Designing a minibinder against MsrB

The target is peptide methionine sulfoxide reductase MsrB, an enzyme that repairs oxidized methionine in proteins.

Target sequence: MAEYRKNPDSLSTLSPEQYRVTQQDGTERPFANEYWDNKEPGIYVDVVSGEPLFASVDKFDSGSGWPSFTKPLVTDNIVENRDMSHGMIRTEVRSAGGNSHLGHLFPDGPVDAGGMRYCINSASLRFIHRDELEQAGYGAYSTLFDD

The site combines loop residues, including Pro30, Phe31, Trp66 and Pro107, with strand residues such as Arg90, Phe106 and Arg117. The 65-residue binder meets it mainly through its first and third helices.

Starting binder: SKEEKERRDAKLSKIAIRYLEHHIKRMKRQGNDMTEAEKMFEAAKKAPPEEKFMMLVDILSMLIR

A model of the two together, with the target as the first chain:
């Protein structure tokens, strides 16, 4: 059971781009979005619900112009849907709790990491740096960055 | 500056072209009709430098939207 959900207050704080992407299935511009080239250690949560979705340790450079991940941080927080829109056969991914459009799933990821690529809109995500995890309420994920 | 933007766009164009070559091929293998994407891609590769990056962005947006 997801403890995260769409919060009316969080919807009111979304920028127009965040709303368009998460609520209206929009896609942001490649190479001109907040996190496509972010190399900082941390996690990515749903900008709407705050649910954890991806971690920097699973992020890789795909060349697509959007943030790319090999797997979700929390599998149960990701919902996959068949997407036949725009004349293409693709797999859409959405957040389970927030029901935000995130992006698409492709089977062209690194083979040694499972062969999958989660191609995600930055506008659906909020990055929480590893140094801020505890104070932001995500202390359970601090051990991802322990040495 | 204008020169910095031109260098960035040229670099990103090379990255996008490499990505699109592989992605279009994969989409075709999965049964998608990529005829329009291929036409746009070939036109983008031949475009003048000042137009090329934006044409590649349009193709990426079409395929990922």
């Amino acid at each position: 059971m997801a403890e995260y959900r769409k919060n009316p207050d969080s919807l009111s704080t979304l920028s127009p781009e965040q709303y368009r992407v998460t609520q209206q299935d929009g896609t942001e511009r490649p190479f001109a979005n907040e996190y496509w080239d972010n190399k900082e250690p941390g996690i990515y949560v749903d900008v709407v619900s705050g649910e954890p979705l991806f971690a920097s340790v699973d992020k890789f450079d795909s060349g697509s112009g959007w943030p790319s991940f090999t797997k979700p941080l929390v599998t149960d927080n990701i919902v996959e849907n068949r997407d036949m829109s725009h004349g293409m056969i693709r797999t859409e991914v959405r957040s389970a709790g927030g029901n935000s459009h995130l992006g698409h799933l492709f089977p062209d990821g690194p083979v040694d990491a499972g062969g999958m690529r989660y191609c995600i809109n930055s506008a659906s995500l909020r990055f929480i740096h590893r140094d801020e995890l505890e104070q932001a309420g995500y202390g359970a994920y601090s051990t991802l960055f322990d040495d | 500056s204008k020169e910095e933007k031109e260098r960035r766009d040229a670099k990103l164009s090379k990255i996008a072209i490499r990505y699109l070559e592989h992605h279009i091929k994969r989409m075709k293998r999965q049964g998608n009709d990529m005829t329009e994407a291929e036409k746009m891609f070939e036109a983008a590769k031949k475009a003048p430098p000042e137009e090329k990056f934006m044409m590649l962005v349009d193709i990426l947006s079409m395929l990922i939207r």

All structures and binding outcomes here come from computation, and none has been measured. Each round mutates the reference, meaning the best binder so far, and is compared with it.

1. Should I prioritize isoleucine 15 to threonine when choosing binders to make? There is no particular reason to; predicted binding is about the same. On the first helix, Ile15 touches the target's Phe31 and Gly63. The smaller, polar threonine keeps only Gly63, suggesting that this position need not reach Phe31.

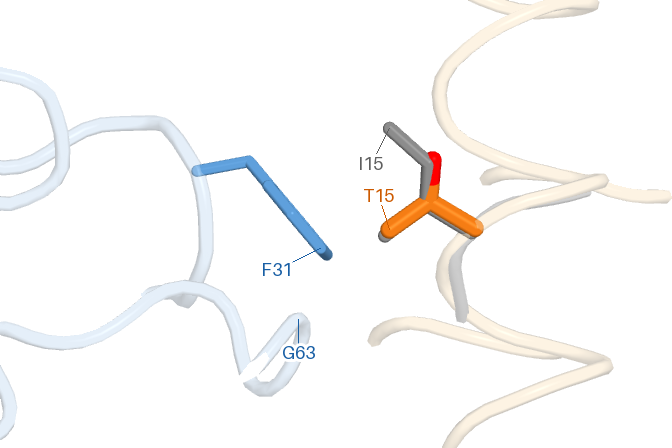
Isoleucine 15 (gray) to threonine (orange), with the target's Phe31 and Gly63 in blue. Each close-up shows one of several predicted models, with close polar atoms joined by dashes; the description keeps to bonds found in a majority of the models.

2. Would the phenylalanine 53 to arginine variant bind more weakly than the reference, or more strongly? More weakly, the model predicts. Phe53, on the third helix, rests against the target's Phe31, whereas arginine has no well-defined placement. A flexible, charged side chain is probably a poor partner for that aromatic ring.

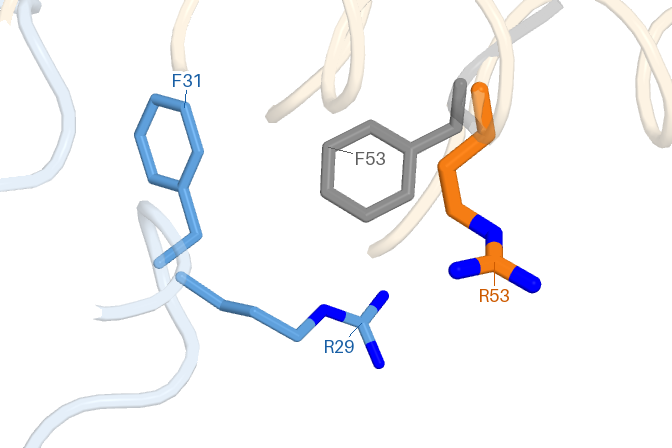
Phenylalanine 53 to arginine, with the target's Arg29 and Phe31.

3. Would phenylalanine 53 to glutamate, together with arginine 65 to glycine, compromise the binder's hold? Yes, it is expected to loosen. Glu53 leaves target Phe31 and only grazes Arg29. Gly65 gives up target His86 and Arg90, making a backbone hydrogen bond to Thr27. The binder's Asn32, Leu63 and Ile64 also lose hydrogen bonds, and neither mutation can be blamed alone.

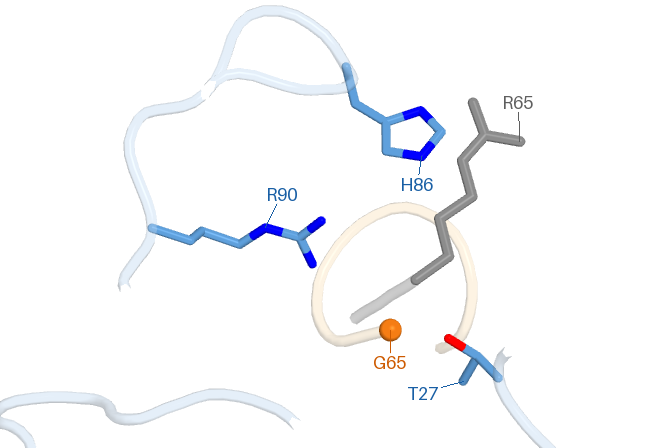
Arginine 65 to glycine, with the target's Thr27, His86 and Arg90.

4. If arginine 65 to proline were adopted, would it be worth keeping? Not especially; computed binding barely changes. The terminal Arg65 lies against the target's Thr27 and hydrogen-bonds to its His86 and Arg90. Proline merely brushes target Thr27, Arg90 and His104, so those bonds appear to contribute little.

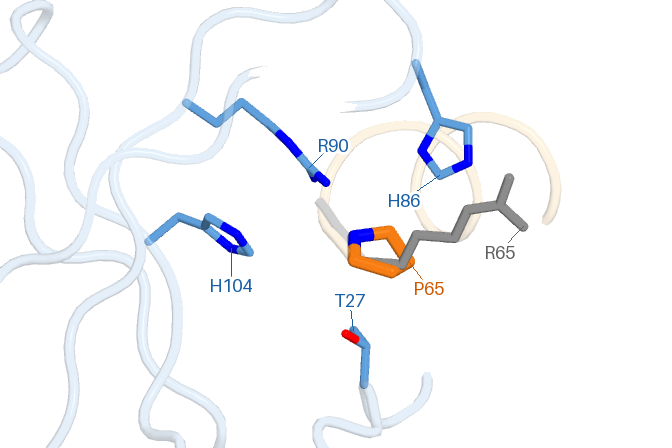
Arginine 65 to proline, with the target's Thr27, His86, Arg90 and His104.

5. Does arginine 8 to lysine, paired with phenylalanine 53 to asparagine, deserve priority? No; predicted binding falls sharply. Both original residues engage the target's Phe31, Arg8 by a hydrogen bond to its backbone and Phe53 by nonpolar contact. Neither replacement can be placed reliably. Poorer coverage of Phe31 is a plausible cause, though each mutation's share is unknown.

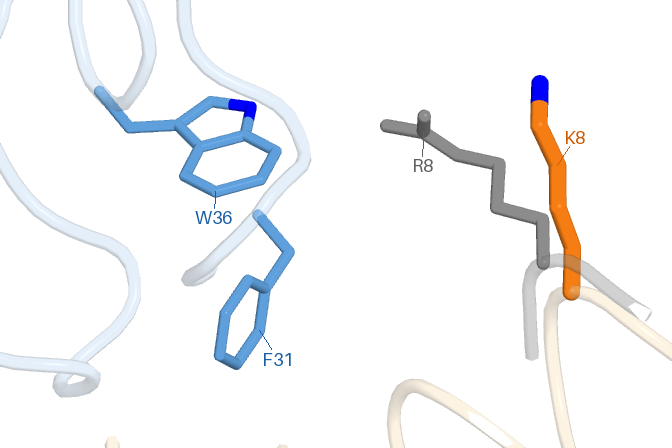
Arginine 8 to lysine, with the target's Phe31 and Trp36.

6. Would phenylalanine 53 to leucine plus arginine 65 to methionine weaken binding or strengthen it? Probably neither; the predictions are roughly equal. Leu53 makes no lasting target contact, and binder Arg8 loses its hydrogen bond. Met65 trades polar bonds for contact with the target's Trp66, Cys119, Ile120 and Asn121. Leucine may be tolerated because it is nonpolar, or methionine may offset a loss.

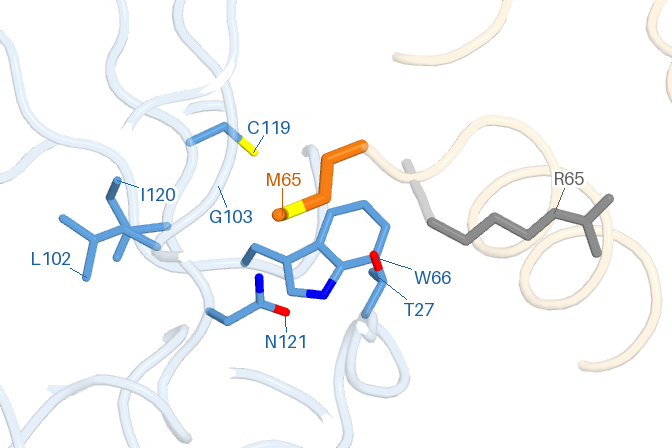
Arginine 65 to methionine, with the old binder overlaid on the new pose and target residues including Thr27, Trp66 and Cys119.

7. Is arginine 26 to methionine likely to compromise the hold? No; the modelled hold tightens greatly, and this variant becomes the reference. Arg26, on the first helix, forms a salt bridge with the target's Asp108. Methionine gives that up and lies across target Phe106, Pro107 and Asp108, while binder His23 gains a hydrogen bond to target Arg117. The phenylalanine and proline rings apparently make this patch better suited to a nonpolar neighbour than to a charged one.

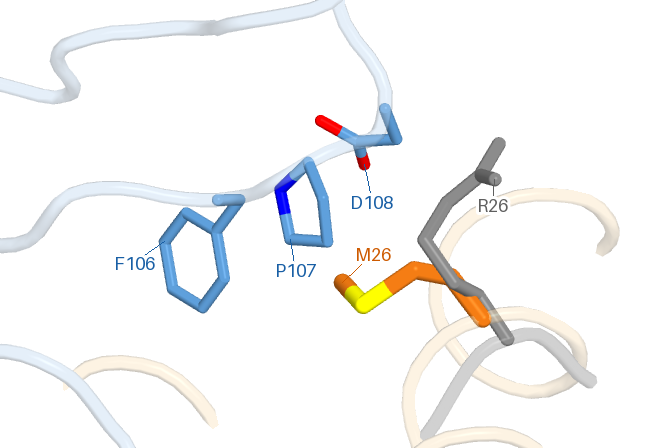
Arginine 26 to methionine, with the target's Phe106, Pro107 and Asp108.

8. Would valine 57 to glutamate be worth keeping? Not particularly; expected binding hardly moves. On the third helix, glutamate retains valine's contact with the target's Pro30 and adds a salt bridge to its Arg29. The cost of drawing water away from the charges may cancel their attraction.

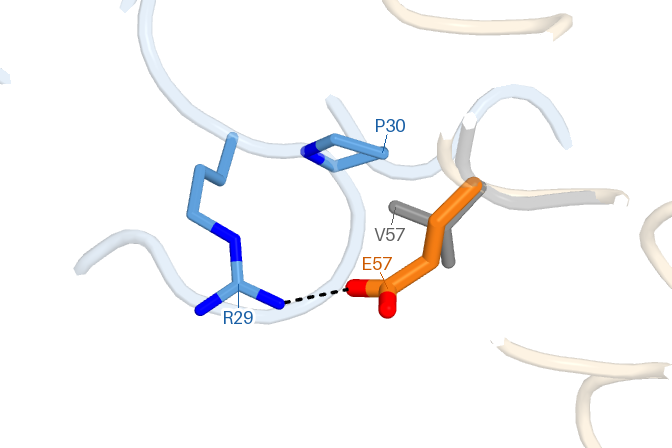
Valine 57 to glutamate, with the target's Arg29 and Pro30.

9. Should I put glutamine 30 to glutamate ahead of the reference? There is little reason to; computed binding stays level. Both side chains sit against the target's Pro107 at the end of the first helix, and the added charge gains no partner. Binder His23 loses its bond to target Arg117 at no evident cost.

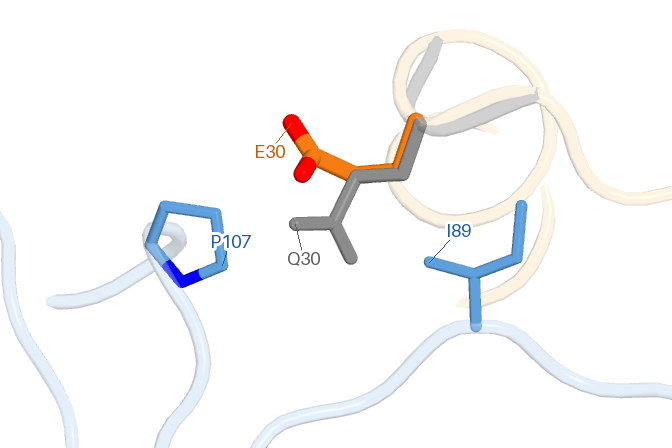
Glutamine 30 to glutamate, with the target's Ile89 and Pro107.

10. Would alanine 16 to methionine make a weaker binder or a stronger one? Weaker, by prediction. Either residue touches the target's Phe31 from the first helix, but with methionine present, the binder's Phe53 and Leu60 lose contact with that ring. The longer side chain seems to crowd its neighbours out.

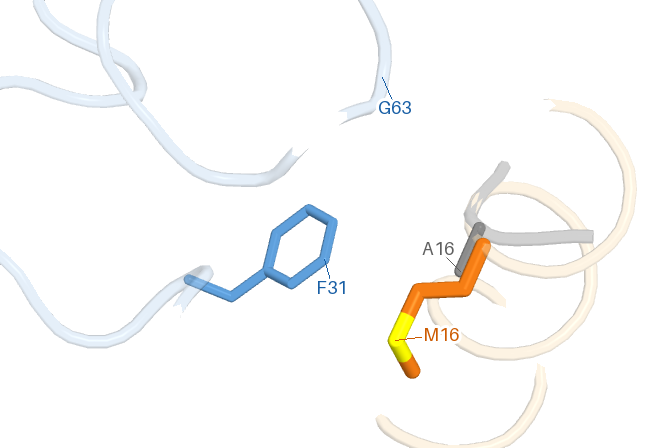
Alanine 16 to methionine, with the target's Phe31 and Gly63.

11. Would histidine 23 to phenylalanine loosen the binder's grip? Unlikely; the modelled grip stays much the same. Phenylalanine keeps histidine's contact with the target's Phe106 but cannot hydrogen-bond to its Arg117. Binder Met27 now reaches Phe106 too, so added nonpolar contact may balance the missing bond.

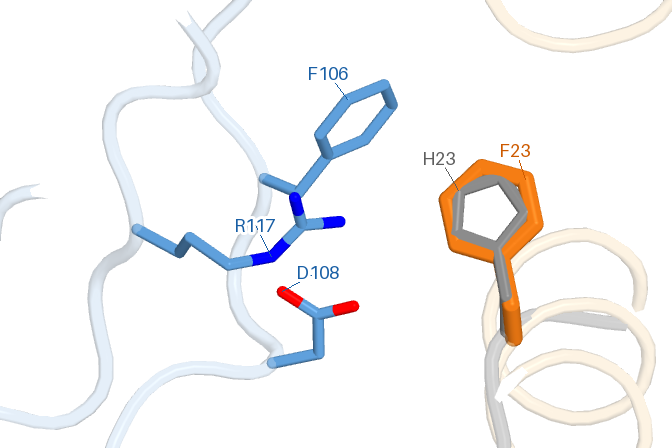
Histidine 23 to phenylalanine, with the target's Phe106, Asp108 and Arg117.

12. If tyrosine 19 to phenylalanine and methionine 54 to glutamate were adopted, would they be worth keeping? Yes; predicted binding improves, and both enter the reference. Phe19 still lies along the target's Gly63, Ser64 and Arg117, without tyrosine's hydrogen bond to the last. On the third helix, Glu54 forms a salt bridge with target Arg29, which methionine only skims. Binder His23 also gains a hydrogen bond to target Asp108, and binder Met27 meets target Phe106. The charge pairing may help, but neither mutation is tested alone.

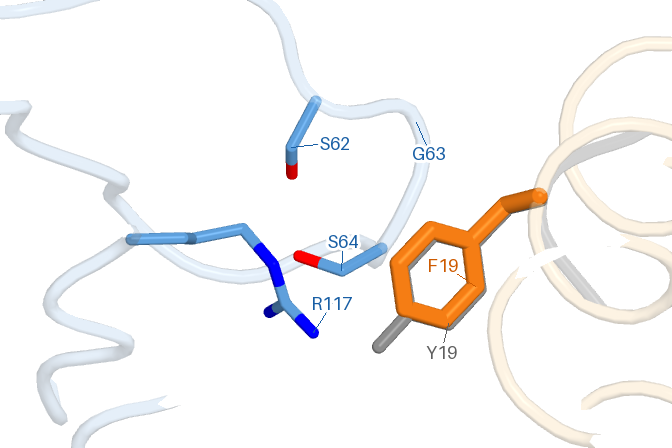
Tyrosine 19 to phenylalanine, with the target's Ser62, Gly63, Ser64 and Arg117.

13. Should I prioritize isoleucine 64 to histidine? Yes; computed binding rises, making this the new reference. At the end of the third helix, both residues contact the target's Trp66 and Phe106, and histidine also reaches its Cys119. The backbone hydrogen bonding shifts from target Arg90 and His104 to Thr27. A flat, partly polar ring may fit these aromatic surroundings better than a branched chain.

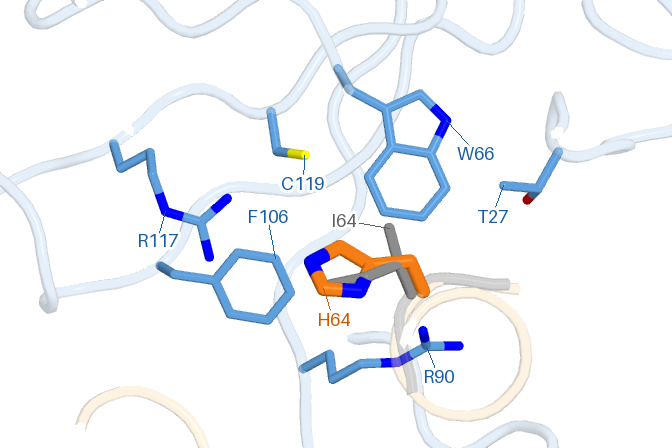
Isoleucine 64 to histidine, with the target's Thr27, Trp66, Arg90, Phe106, Arg117 and Cys119.

14. Would the leucine 63 to glutamine variant bind less tightly or more? Neither, most likely; the two are modelled as near equals. Position 63 hydrogen-bonds to the target's Arg90 through its backbone, which either residue can supply. Nearby, binder His64 gains a bond to target Arg117 as binder His23 loses its own, and the binder's Met26 and Met27 shed some contact.

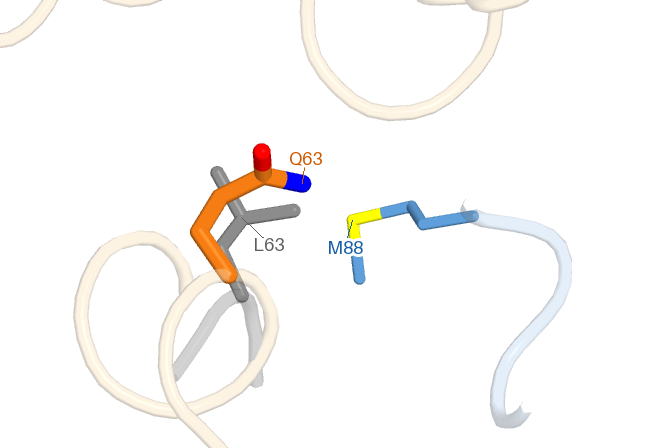
Leucine 63 to glutamine, with the target's Met88.

15. Might methionine 26 to valine compromise the hold? Probably not; it is predicted to stay about the same. The shorter valine keeps the target's Pro107 and Asp108 but falls short of its Phe106. This suggests that methionine's advantage over arginine does not depend on reaching Phe106.

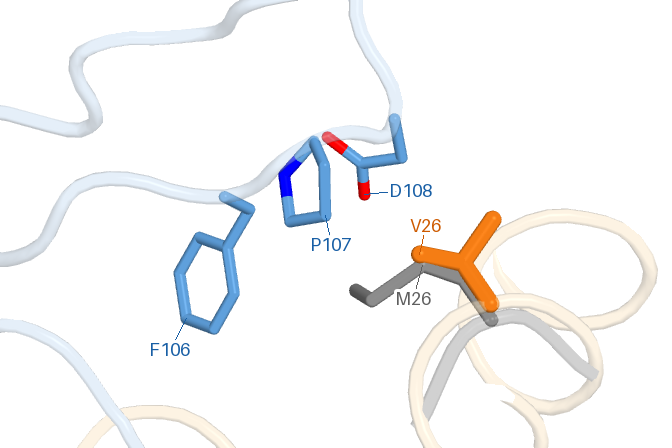
Methionine 26 to valine, with the target's Phe106, Pro107 and Asp108.

16. Is methionine 26 to isoleucine worth adopting? Not especially; expected binding scarcely shifts, and Met26 stays. Like valine, isoleucine touches only the target's Pro107 and Asp108. Being nonpolar and uncharged seems to matter more here than exact shape.

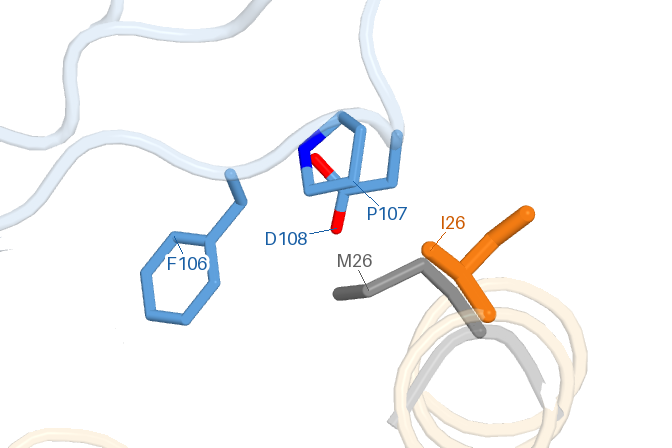
Methionine 26 to isoleucine, with the target's Phe106, Pro107 and Asp108.

17. Does glutamine 30 to methionine merit priority? Not in particular; predicted binding is essentially unchanged. Methionine leans on the target's Pro107 as glutamine does, while binder Leu12 regains contact with target Trp36. Position 30 appears to accept polar, acidic and nonpolar side chains alike.

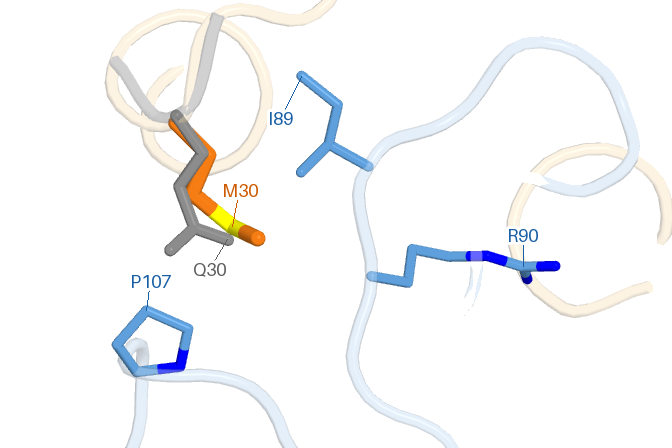
Glutamine 30 to methionine, with the target's Ile89, Arg90 and Pro107.

The best design overall is the reference from round 13, carrying tyrosine 19 to phenylalanine, arginine 26 to methionine, methionine 54 to glutamate and isoleucine 64 to histidine. It is predicted to bind far better than the starting binder, and its interface is modelled with confidence.

Final binder: SKEEKERRDAKLSKIAIRFLEHHIKMMKRQGNDMTEAEKMFEAAKKAPPEEKFEMLVDILSMLHR

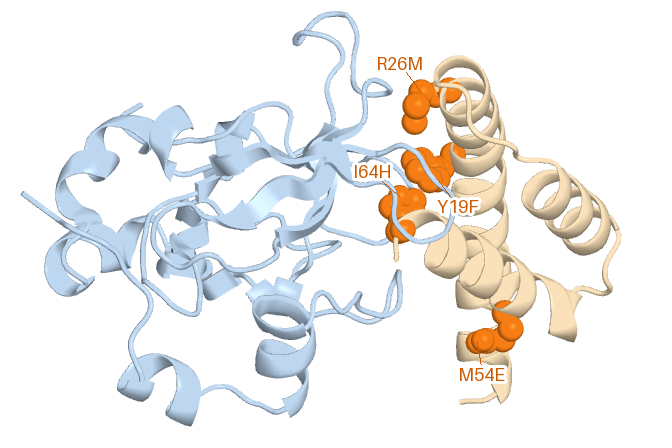
The final complex, with the target pale blue, the binder pale orange and side chains that differ from the start as orange spheres.

The predictions favor a binder that covers two largely nonpolar patches. Around the target's Pro30 and Phe31, the interface rests on the binder's Leu12, Ala16, Phe53 and Leu60, with a small side chain preferred at 16 and a hydrophobic one at 53. Around the target's Trp66, Phe106 and Pro107, the predictions favor methionine, valine or isoleucine at binder position 26 and histidine at 64, alongside Met27 and a ring at 23. The binder's Phe19 and Glu54 are favored as a pair, facing the target's Arg117 and Arg29 respectively.

Binder positions 15, 30, 57, 63 and 65 allow some variation, and an extra salt bridge does not necessarily improve computed binding. The choices the predictions count against are arginine at 26, a bulky residue such as methionine at 16, and arginine, or probably any strongly polar residue, at 53.